Editing a nanobody against a recombinase

The target is a recombinase, possibly a single domain of it: MAYEKLVTSVDDLHEISGYAHDHFEQGGGPLKVRITNSGKRSLSQNSLMWKWLTEIAEQTKEKGYGSYDSEDMHEYFKDKFCTDKALTIGKTTIQVKSTKKLDKGEMTFYMNQIHQWAVNAGFRLSMPEDSEYMKLMQSQNM

The starting nanobody, numbered sequentially along its chain, is: QVQLVESGGGLVQAGGSLRLSCAASGSTDVIFDSGWYRQAPGKQRELVAAIRVSGRTNYADSVKGRFTLSRDNAKNTVYLQMNSLKPEDTAVYYCNVNQGRDYWGQGTQVTVSS

Here is the predicted structure of the unmutated complex.
């Protein structure tokens, strides 16, 4: 049950201190902290997608559209942009929308549509240069 | 500046069915909550069915089990399937979307004869 955090900025250090605080508040024993220079660790497409959904949900509150959370945005964008996948149950085939069923290329295309929507609707999304999404977009252009 | 166009209303005998459609156009990028309201002559406008951003639906008690709300966000369209229609369902039906404020269609007449 080791806690591990990739630190990419000083702000990430606050999360580490929060973890330690909660650990001791719960009566935990001594902690051993390991800090190493690691190779860069990319955000997966799924992790970046959920970061985007959270950012959009917070901005809907700021913009006065309503009070929504990231799960609300997930269902909204799946219905709007996620391609159907066939699911066979016995002799019946139905169409479902699930981001878990998308391959990396399909996921990139899905996330591109969310990004274009955000630009058009005036939402800002984080675009970390060291993410799987950005690397896949760059490889397609090369 | 969303424009809403309802269709599918008309005259139907009691026990019959109708399917209403509401197509949104214009600035449709941020349509989260939508639904259907109705207004009978001399009565206040009342909620019939709503669909939340999450896809969850809720219905007026008077239509539960008879009406089904669905949506297609790729087409910015919501549908109301109305089954087992009763004369009491006679009203003008209005599509509604909410983008921080309410937008309304011009309405479509539904008349259920006995």
């Amino acid at each position: 049950m080791a806690y591990e955090k990739l630190v990419t900025s000083v702000d990430d250090l606050h999360e580490i201190s929060g973890y330690a605080h909660d650990h001791f508040e719960q009566g935990g024993g001594p902690l051993k902290v390991r800090i190493t220079n690691s190779g860069k660790r990319s955000l997966s497409q799924n992790s970046l997608m959920w970061k985007w959904l959270t950012e959009i949900a917070e901005q809907t509150k700021e913009k006065g559209y309503g009070s929504y959370d990231s799960e609300d945005m997930h269902e909204y964008f799946k219905d709007k942009f996620c391609t159907d996948k066939a699911l066979t149950i016995g002799k019946t085939t139905i169409q479902v929308k699930s981001t878990k069923k998308l391959d990396k290329g399909e996921m990139t295309f899905y996330m591109n549509q969310i990004h274009q929507w955000a630009v058009n609707a005036g939402f800002r999304l984080s675009m970390p240069e060291d993410s799987e999404y950005m690397k896949l977009m760059q490889s397609q252009n090369m | 500046q969303v424009q809403l166009v309802e269709s599918g209303g008309g005259l139907v005998q009691a026990g019959g069915s109708l399917r209403l459609s509401c197509a949104a156009s214009g600035s449709t990028d941020v349509i989260f909550d939508s639904g259907w309201y109705r207004q009978a002559p001399g009565k206040q406008r009342e909620l019939v069915a709503a669909i939340r951003v999450s896809g969850r639906t809720n219905y007026a008690d008077s239509v539960k089990g008879r009406f089904t709300l669905s949506r297609d966000n790729a087409k910015n369209t919501v549908y109301l399937q109305m089954n087992s229609l009763k004369p009491e369902d006679t009203a003008v039906y209005y599509c509604n979307v909410n983008q921080g404020r309410d937008y309304w269609g011009q309405g479509t007449q539904v008349t259920v004869s006995s």

All the structures and binding effects we discuss are computed predictions, and none is an experimental measurement.

Step 1. We begin in the binder's CDR1 loop, with Ile31 to Leu and Asp33 to Asn. Ile31 makes a backbone hydrogen bond to target Tyr76, while Asp33 lies against target Tyr68 and hydrogen-bonds to it. For this variant, we'd expect binding to be far weaker than for the starting nanobody, which remains our working design. No reliable bound structure emerges, and we can't divide the blame between these two conservative edits.

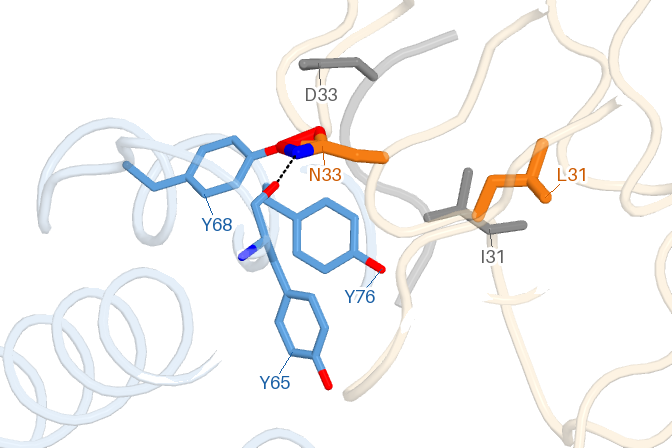
Ile31 to Leu and Asp33 to Asn, with old side chains in gray, new ones in orange, and target Tyr65, Tyr68 and Tyr76 in blue. These views use one predicted model apiece and draw its polar contacts as dashes; the text follows the consensus of the predictions, so the two can differ.

Step 2. Asp33 to Ala, on its own, removes the carboxylate that bonds to target Tyr68. Bearing this substitution, the binder is predicted to bind much less strongly. Its placement becomes uncertain, which suggests that this polar contact helps anchor the starting loop.

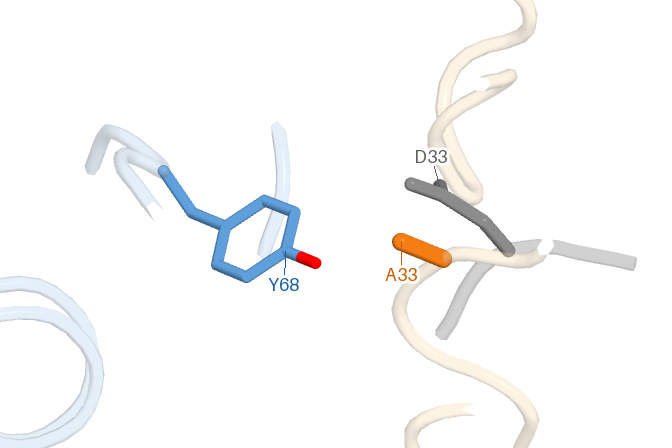
Asp33 to Ala, beside target Tyr68.

Step 3. Next come Phe32 to Met and, in CDR2, Val53 to Tyr. Phe32 nestles among target Thr60, Tyr65, Tyr68, Met73, Tyr76 and Trp117, and Val53 rests against target Tyr68, Asp72 and Tyr76. This variant's predicted engagement with the target fades sharply. We have no dependable new contacts to read; the lost ring at 32, the added bulk at 53, or both could be responsible.

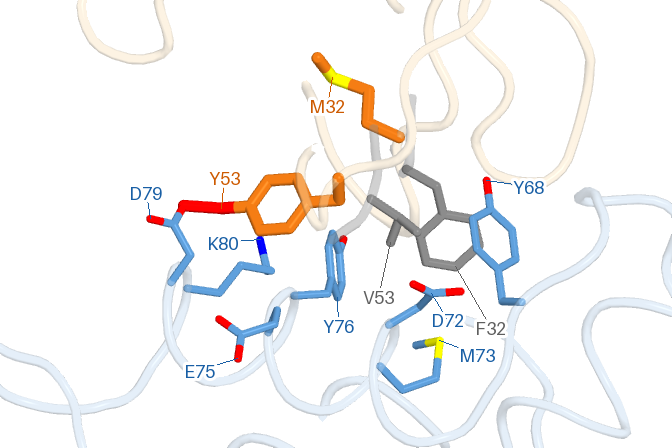
Phe32 to Met and Val53 to Tyr, with target residues including Tyr68, Asp72, Met73 and Tyr76.

Step 4. Asp33 to Trp and Val53 to Met enlarge two binder residues that both touch target Tyr68. In this variant, modelled recognition of the target is far poorer than in the working design. The nanobody finds no convincing position. Crowding around that tyrosine is plausible, though the lost aspartate alone might be enough.

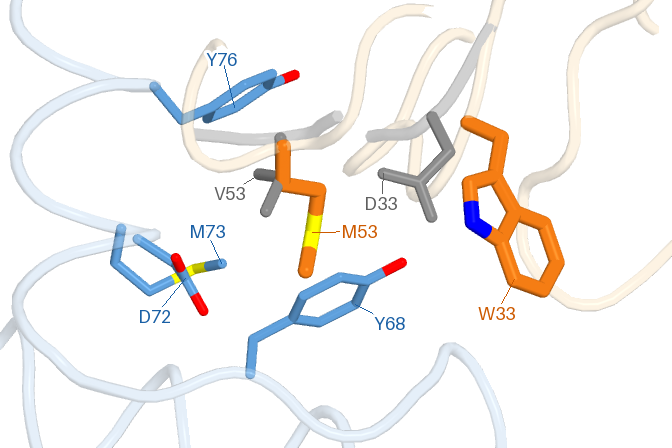
Asp33 to Trp and Val53 to Met, overlaid on the earlier design's pose, with target Tyr68, Asp72, Met73 and Tyr76.

Step 5. Val53 to Trp puts the largest side chain where valine meets target Tyr68, Asp72 and Tyr76. Here we'd expect binding to be much weaker than the working design's. The complex is no longer well defined, perhaps because an indole can't fit where a compact side chain sits against the target's helix.

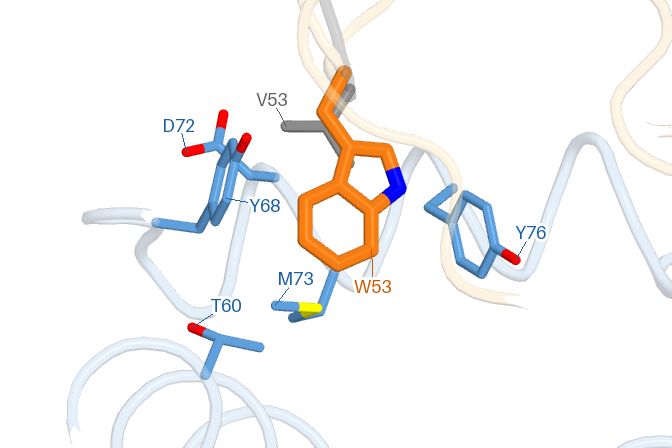
Val53 to Trp, with target Thr60, Tyr68, Asp72, Met73 and Tyr76.

Step 6. Over in CDR3, Gln99 to Tyr replaces a residue that leans on target Tyr65. With this substitution, the binder is predicted to bind less strongly. We might imagine the two rings stacking, but no trustworthy structure supports that. The flexible glutamine may simply be easier to accommodate.

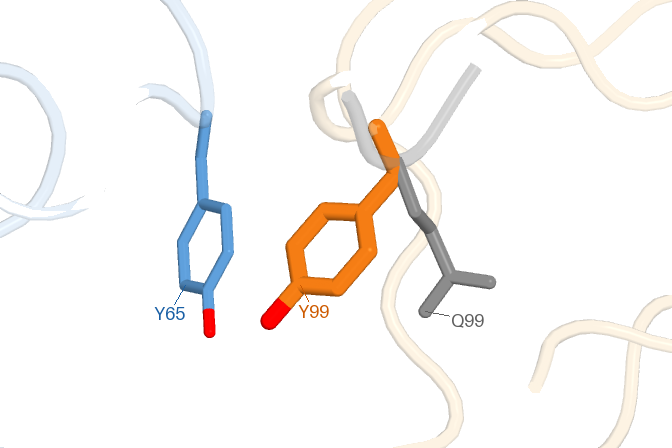
Gln99 to Tyr, beside target Tyr65.

Step 7. Now Val53 to Tyr comes alone, again replacing the valine that touches target Tyr68, Asp72 and Tyr76. The variant's computed engagement drops steeply. Its position on the target is unresolved, as with tryptophan, so an aromatic ring is probably too bulky here. This edit could account for step 3 without any harm from Met32.

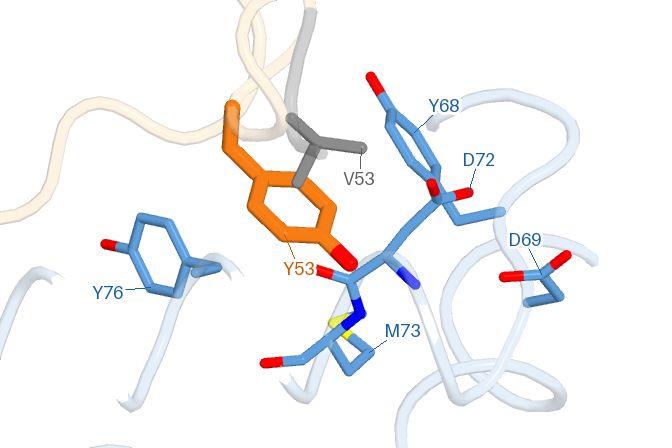
Val53 to Tyr, with target Tyr68, Asp69, Asp72, Met73 and Tyr76.

Step 8. Val30 to Leu is paired with Ser54 to Gly. Val30 sits against target Tyr65, Trp117 and Ala121, while Ser54 only grazes target Asp72 and Glu75. In this variant, predicted recognition is improved over the working design, and we carry both edits forward. Leu30 just brushes target Tyr76, and Gly54 stays at the margin. Their neighbours change too: binder Ile31 trades its backbone hydrogen bond for packing against target Tyr68, Met73 and Tyr76, binder Phe32 leaves target Thr60, and binder Asp29 loses its backbone bond to target Trp117. Better burial of Ile31 may explain the gain, but we can't credit either edit alone.

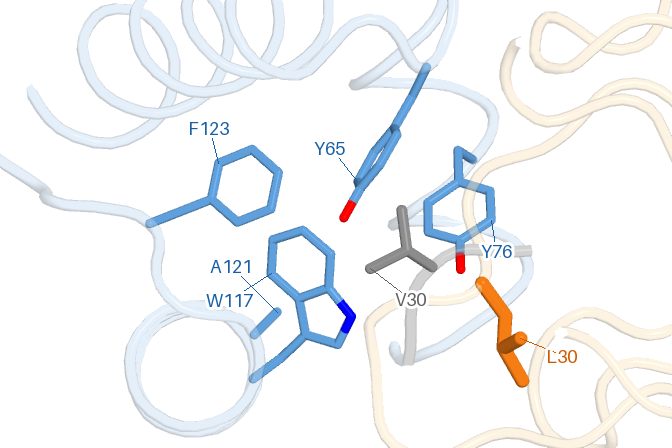
Val30 to Leu, with target Tyr65, Tyr76, Trp117, Ala121 and Phe123.

Step 9. Gly100 to Phe alters a CDR3 residue whose backbone hydrogen-bonds to the backbone of target Tyr65. For this variant, we'd expect far weaker binding than for the new working design. No clear bound arrangement remains. Backbone pairing needs a close approach, which glycine probably allows and phenylalanine obstructs.

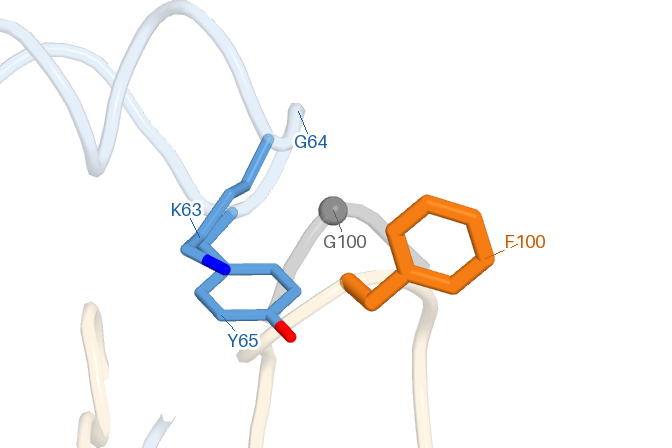
Gly100 to Phe, overlaid on the earlier design's pose, with target Lys63, Gly64 and Tyr65.

Step 10. Gly54 to Ser comes with Asp102 to Gln in CDR3. Gly54 skims target Asp72 and Glu75, and Asp102 has no lasting contact with the target. Bearing both substitutions, the binder is predicted to bind less strongly. Ser54 skims the same pair, Gln102 makes no steady contact, and binder Asp29 regains its backbone bond to target Trp117. These contacts don't explain the loss.

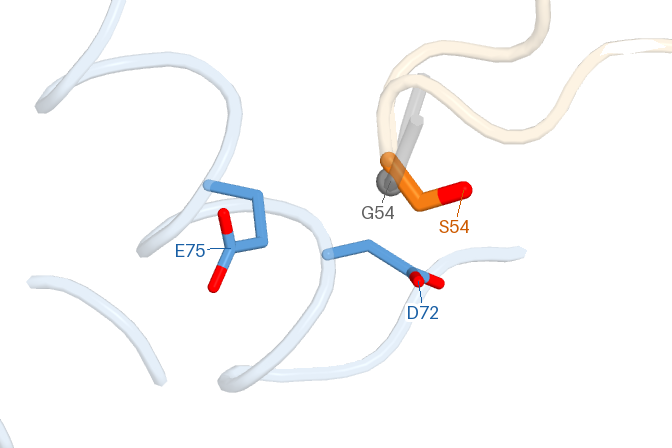
Gly54 to Ser, with target Asp72 and Glu75.

Step 11. Here we have Leu30 to Ile and Asp33 to Leu. Leu30 lightly touches target Tyr76, and Asp33 still bonds to target Tyr68. The variant's modelled engagement falls a long way. Ile30 settles against target Tyr76 and Trp117, but Leu33 hardly reaches target Tyr68, and the nanobody shifts. Binder Arg52 gains a salt bridge to target Asp72, while binder Ile31 loses its packing against target Tyr68 and Tyr76, and binder Asn73 also slips off that Tyr76. The new contacts seem a poor trade, whichever edit drives the shift.

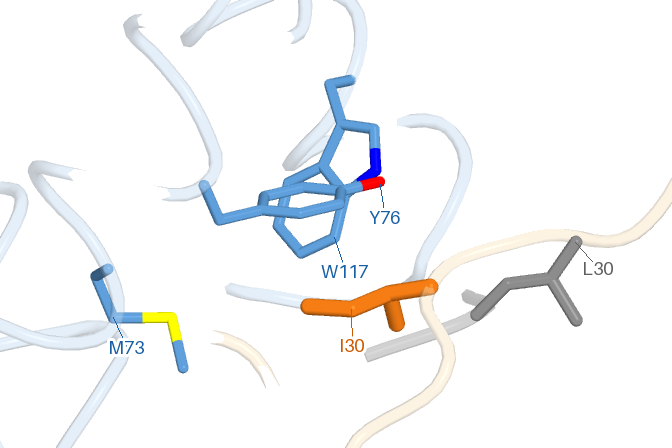
Leu30 to Ile, with target Met73, Tyr76 and Trp117.

Step 12. Phe32 to Ala removes a ring that, in the working design, only brushes target Tyr68. In this variant, computed recognition is improved, and the edit joins the working design. Ala32 keeps that light touch, binder Ile31 now reaches target Thr60, and binder Asn73 hydrogen-bonds to the backbone of target Tyr76, although binder Asp33 loses its bond and packing with target Tyr68. Having lost most of its contacts in step 8, the ring may have been keeping Ile31 from settling in.

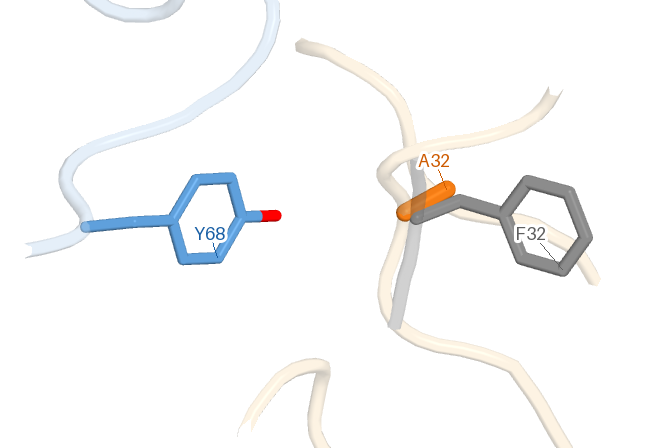
Phe32 to Ala, beside target Tyr68.

Step 13. Asp33 to Phe and Gly100 to Phe come together. Asp33 now only grazes target Tyr68, while Gly100 keeps its backbone pairing with target Tyr65. We'd expect binding to be much weaker than the working design's. The variant can't be placed reliably, and step 9 suggests that Phe100 alone could do this, so we learn little about Phe33.

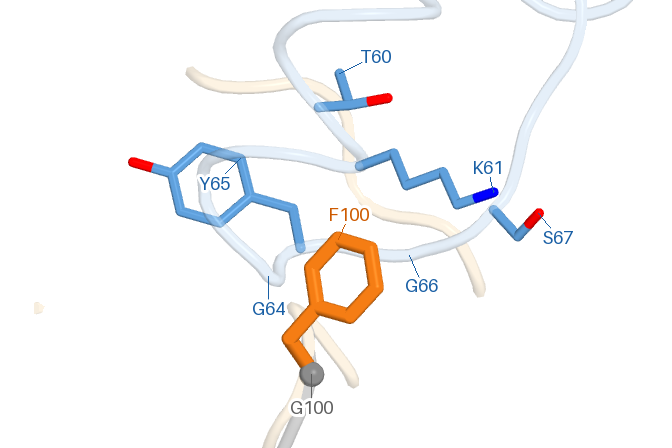
Gly100 to Phe, overlaid on the earlier design's pose, with target residues including Gly64, Tyr65 and Gly66.

Step 14. Gly54 to Ala adds a methyl group where the binder skims target Asp72 and Glu75. With this substitution, the binder is predicted to bind far less strongly. Ala54 presses against target Asp72, and binder Asn73 loses its bond to the backbone of target Tyr76. The methyl may nudge the binder out of place. Size can't be the whole story, since the serine variant in step 10 suffers less, albeit in a different background.

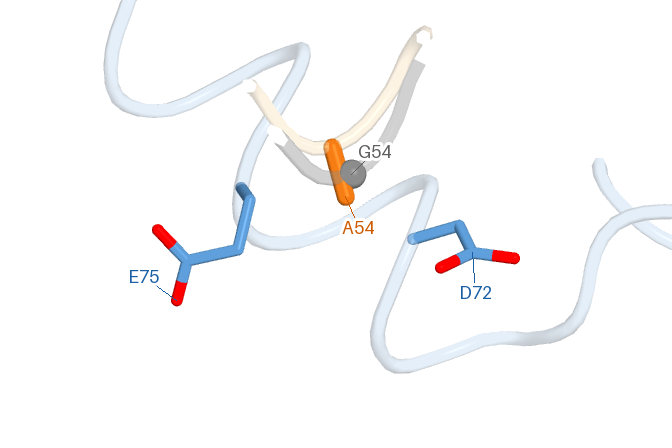
Gly54 to Ala, with target Asp72 and Glu75.

Step 15. Ile31 to Tyr changes the residue now surrounded by target Thr60, Tyr68, Met73, Tyr76 and Trp117. This variant's expected engagement fades drastically. No credible complex forms, and the likely reason is that this largely hydrophobic pocket suits a branched aliphatic chain better than a long ring with a polar tip.

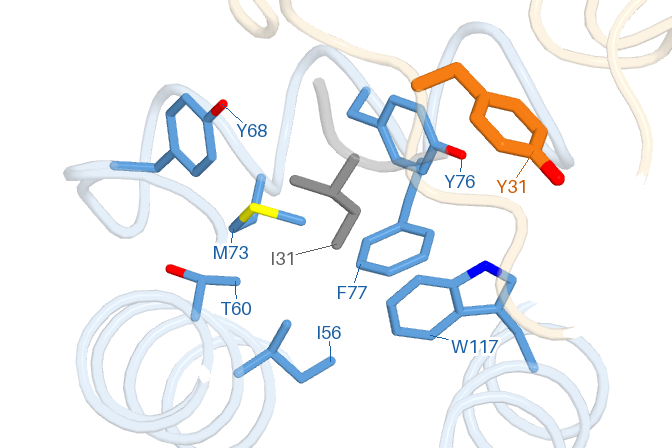
Ile31 to Tyr, with target residues including Thr60, Tyr68, Met73, Tyr76 and Trp117.

Step 16. Val53 to Ile adds a single carbon against target Tyr68, Asp72 and Tyr76. In this variant, predicted recognition is far poorer than in the working design. Ile53 keeps the same partners, but binder Asn73 loses its bond to the backbone of target Tyr76. Binder Asp29 gives up a hydrogen bond to target Trp117 and meets target Ala121, while binder Thr28 gains a backbone bond to that tryptophan. Even a little extra bulk at 53 seems to disturb the fit elsewhere.

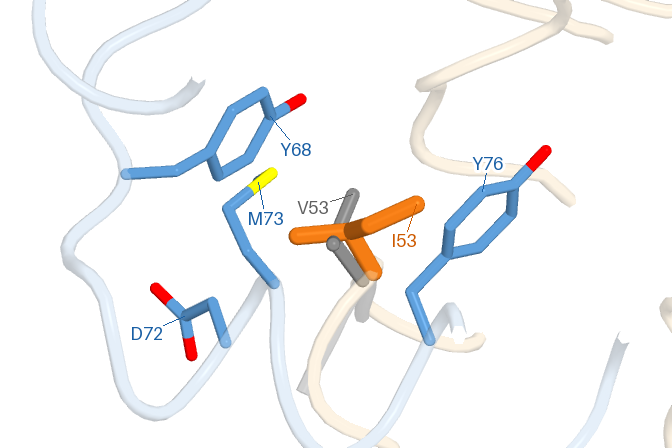
Val53 to Ile, with target Tyr68, Asp72, Met73 and Tyr76.

Step 17. Gly54 to Phe puts a ring where glycine lightly meets target Asp72 and Glu75. For this variant, we'd expect binding to be far weaker than the working design's. Its contacts can't be assigned with confidence, but a large hydrophobic group probably fits badly against this acidic stretch of helix.

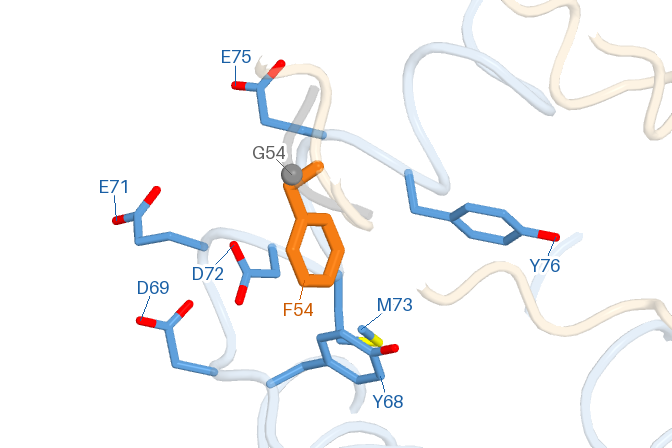
Gly54 to Phe, overlaid on the earlier design's pose, with target residues including Glu71, Asp72 and Glu75.

Step 18. Ser34 to Arg changes a CDR1 residue that has no steady contact with the target. Bearing this substitution, the binder is predicted to bind more strongly, and we keep the edit. Arg34 makes no lasting contact either. Instead, binder Asp29 moves from target Trp117 to pack and hydrogen-bond with target Tyr65, and binder Thr28 gains a backbone bond to target Trp117. The effect looks indirect, perhaps through loop shape or overall charge, and the contacts don't settle which.

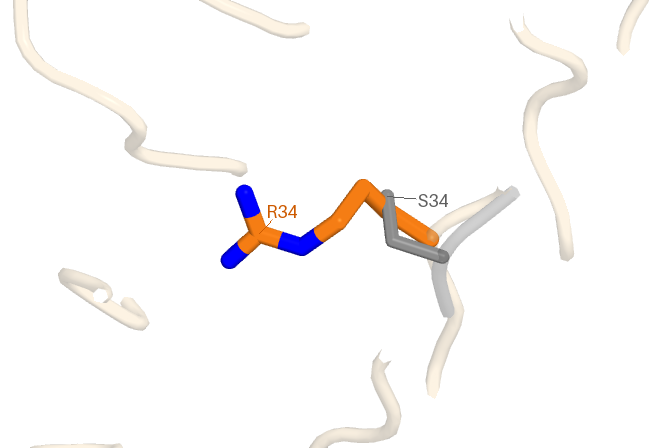
Ser34 to Arg, with no target residue near enough to be drawn.

The best design overall carries Val30 to Leu, Phe32 to Ala, Ser34 to Arg and Ser54 to Gly, and is predicted to bind far better than the starting nanobody, with a confidently modelled interface. Its sequence is: QVQLVESGGGLVQAGGSLRLSCAASGSTDLIADRGWYRQAPGKQRELVAAIRVGGRTNYADSVKGRFTLSRDNAKNTVYLQMNSLKPEDTAVYYCNVNQGRDYWGQGTQVTVSS

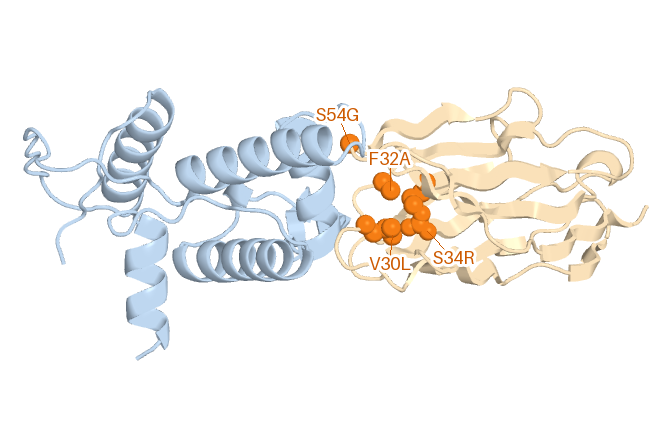
The whole final complex, with the target in pale blue, the binder in pale orange, and side chains that differ from the start as orange spheres.

So what does this target want? The predictions favor compact hydrophobic side chains on its aromatic surface: isoleucine at binder position 31, among target Thr60, Tyr68, Met73, Tyr76 and Trp117, and valine at 53, against target Tyr68, Asp72 and Tyr76. Around these, they favor binder Asp33 bonding to target Tyr68, as it does again in the final design, and binder Gln99 and Gly100 lying against target Tyr65. Binder Thr28 and Asp29 add hydrogen bonds, and the framework's Asn73 and Asn76 hold the target helix around Asp79 and Lys80, though no step edits these four.

The predictions also favor alanine at binder position 32, arginine at 34, and leucine at 30 together with glycine at 54, all of which seem to help by letting other residues fit. They disfavor enlarging Val53 or Gly54, placing rings at 31, 99 or 100, and every variant tried that replaces Asp33. On this surface, how well the loops seat appears to matter more than how much side chain they bring.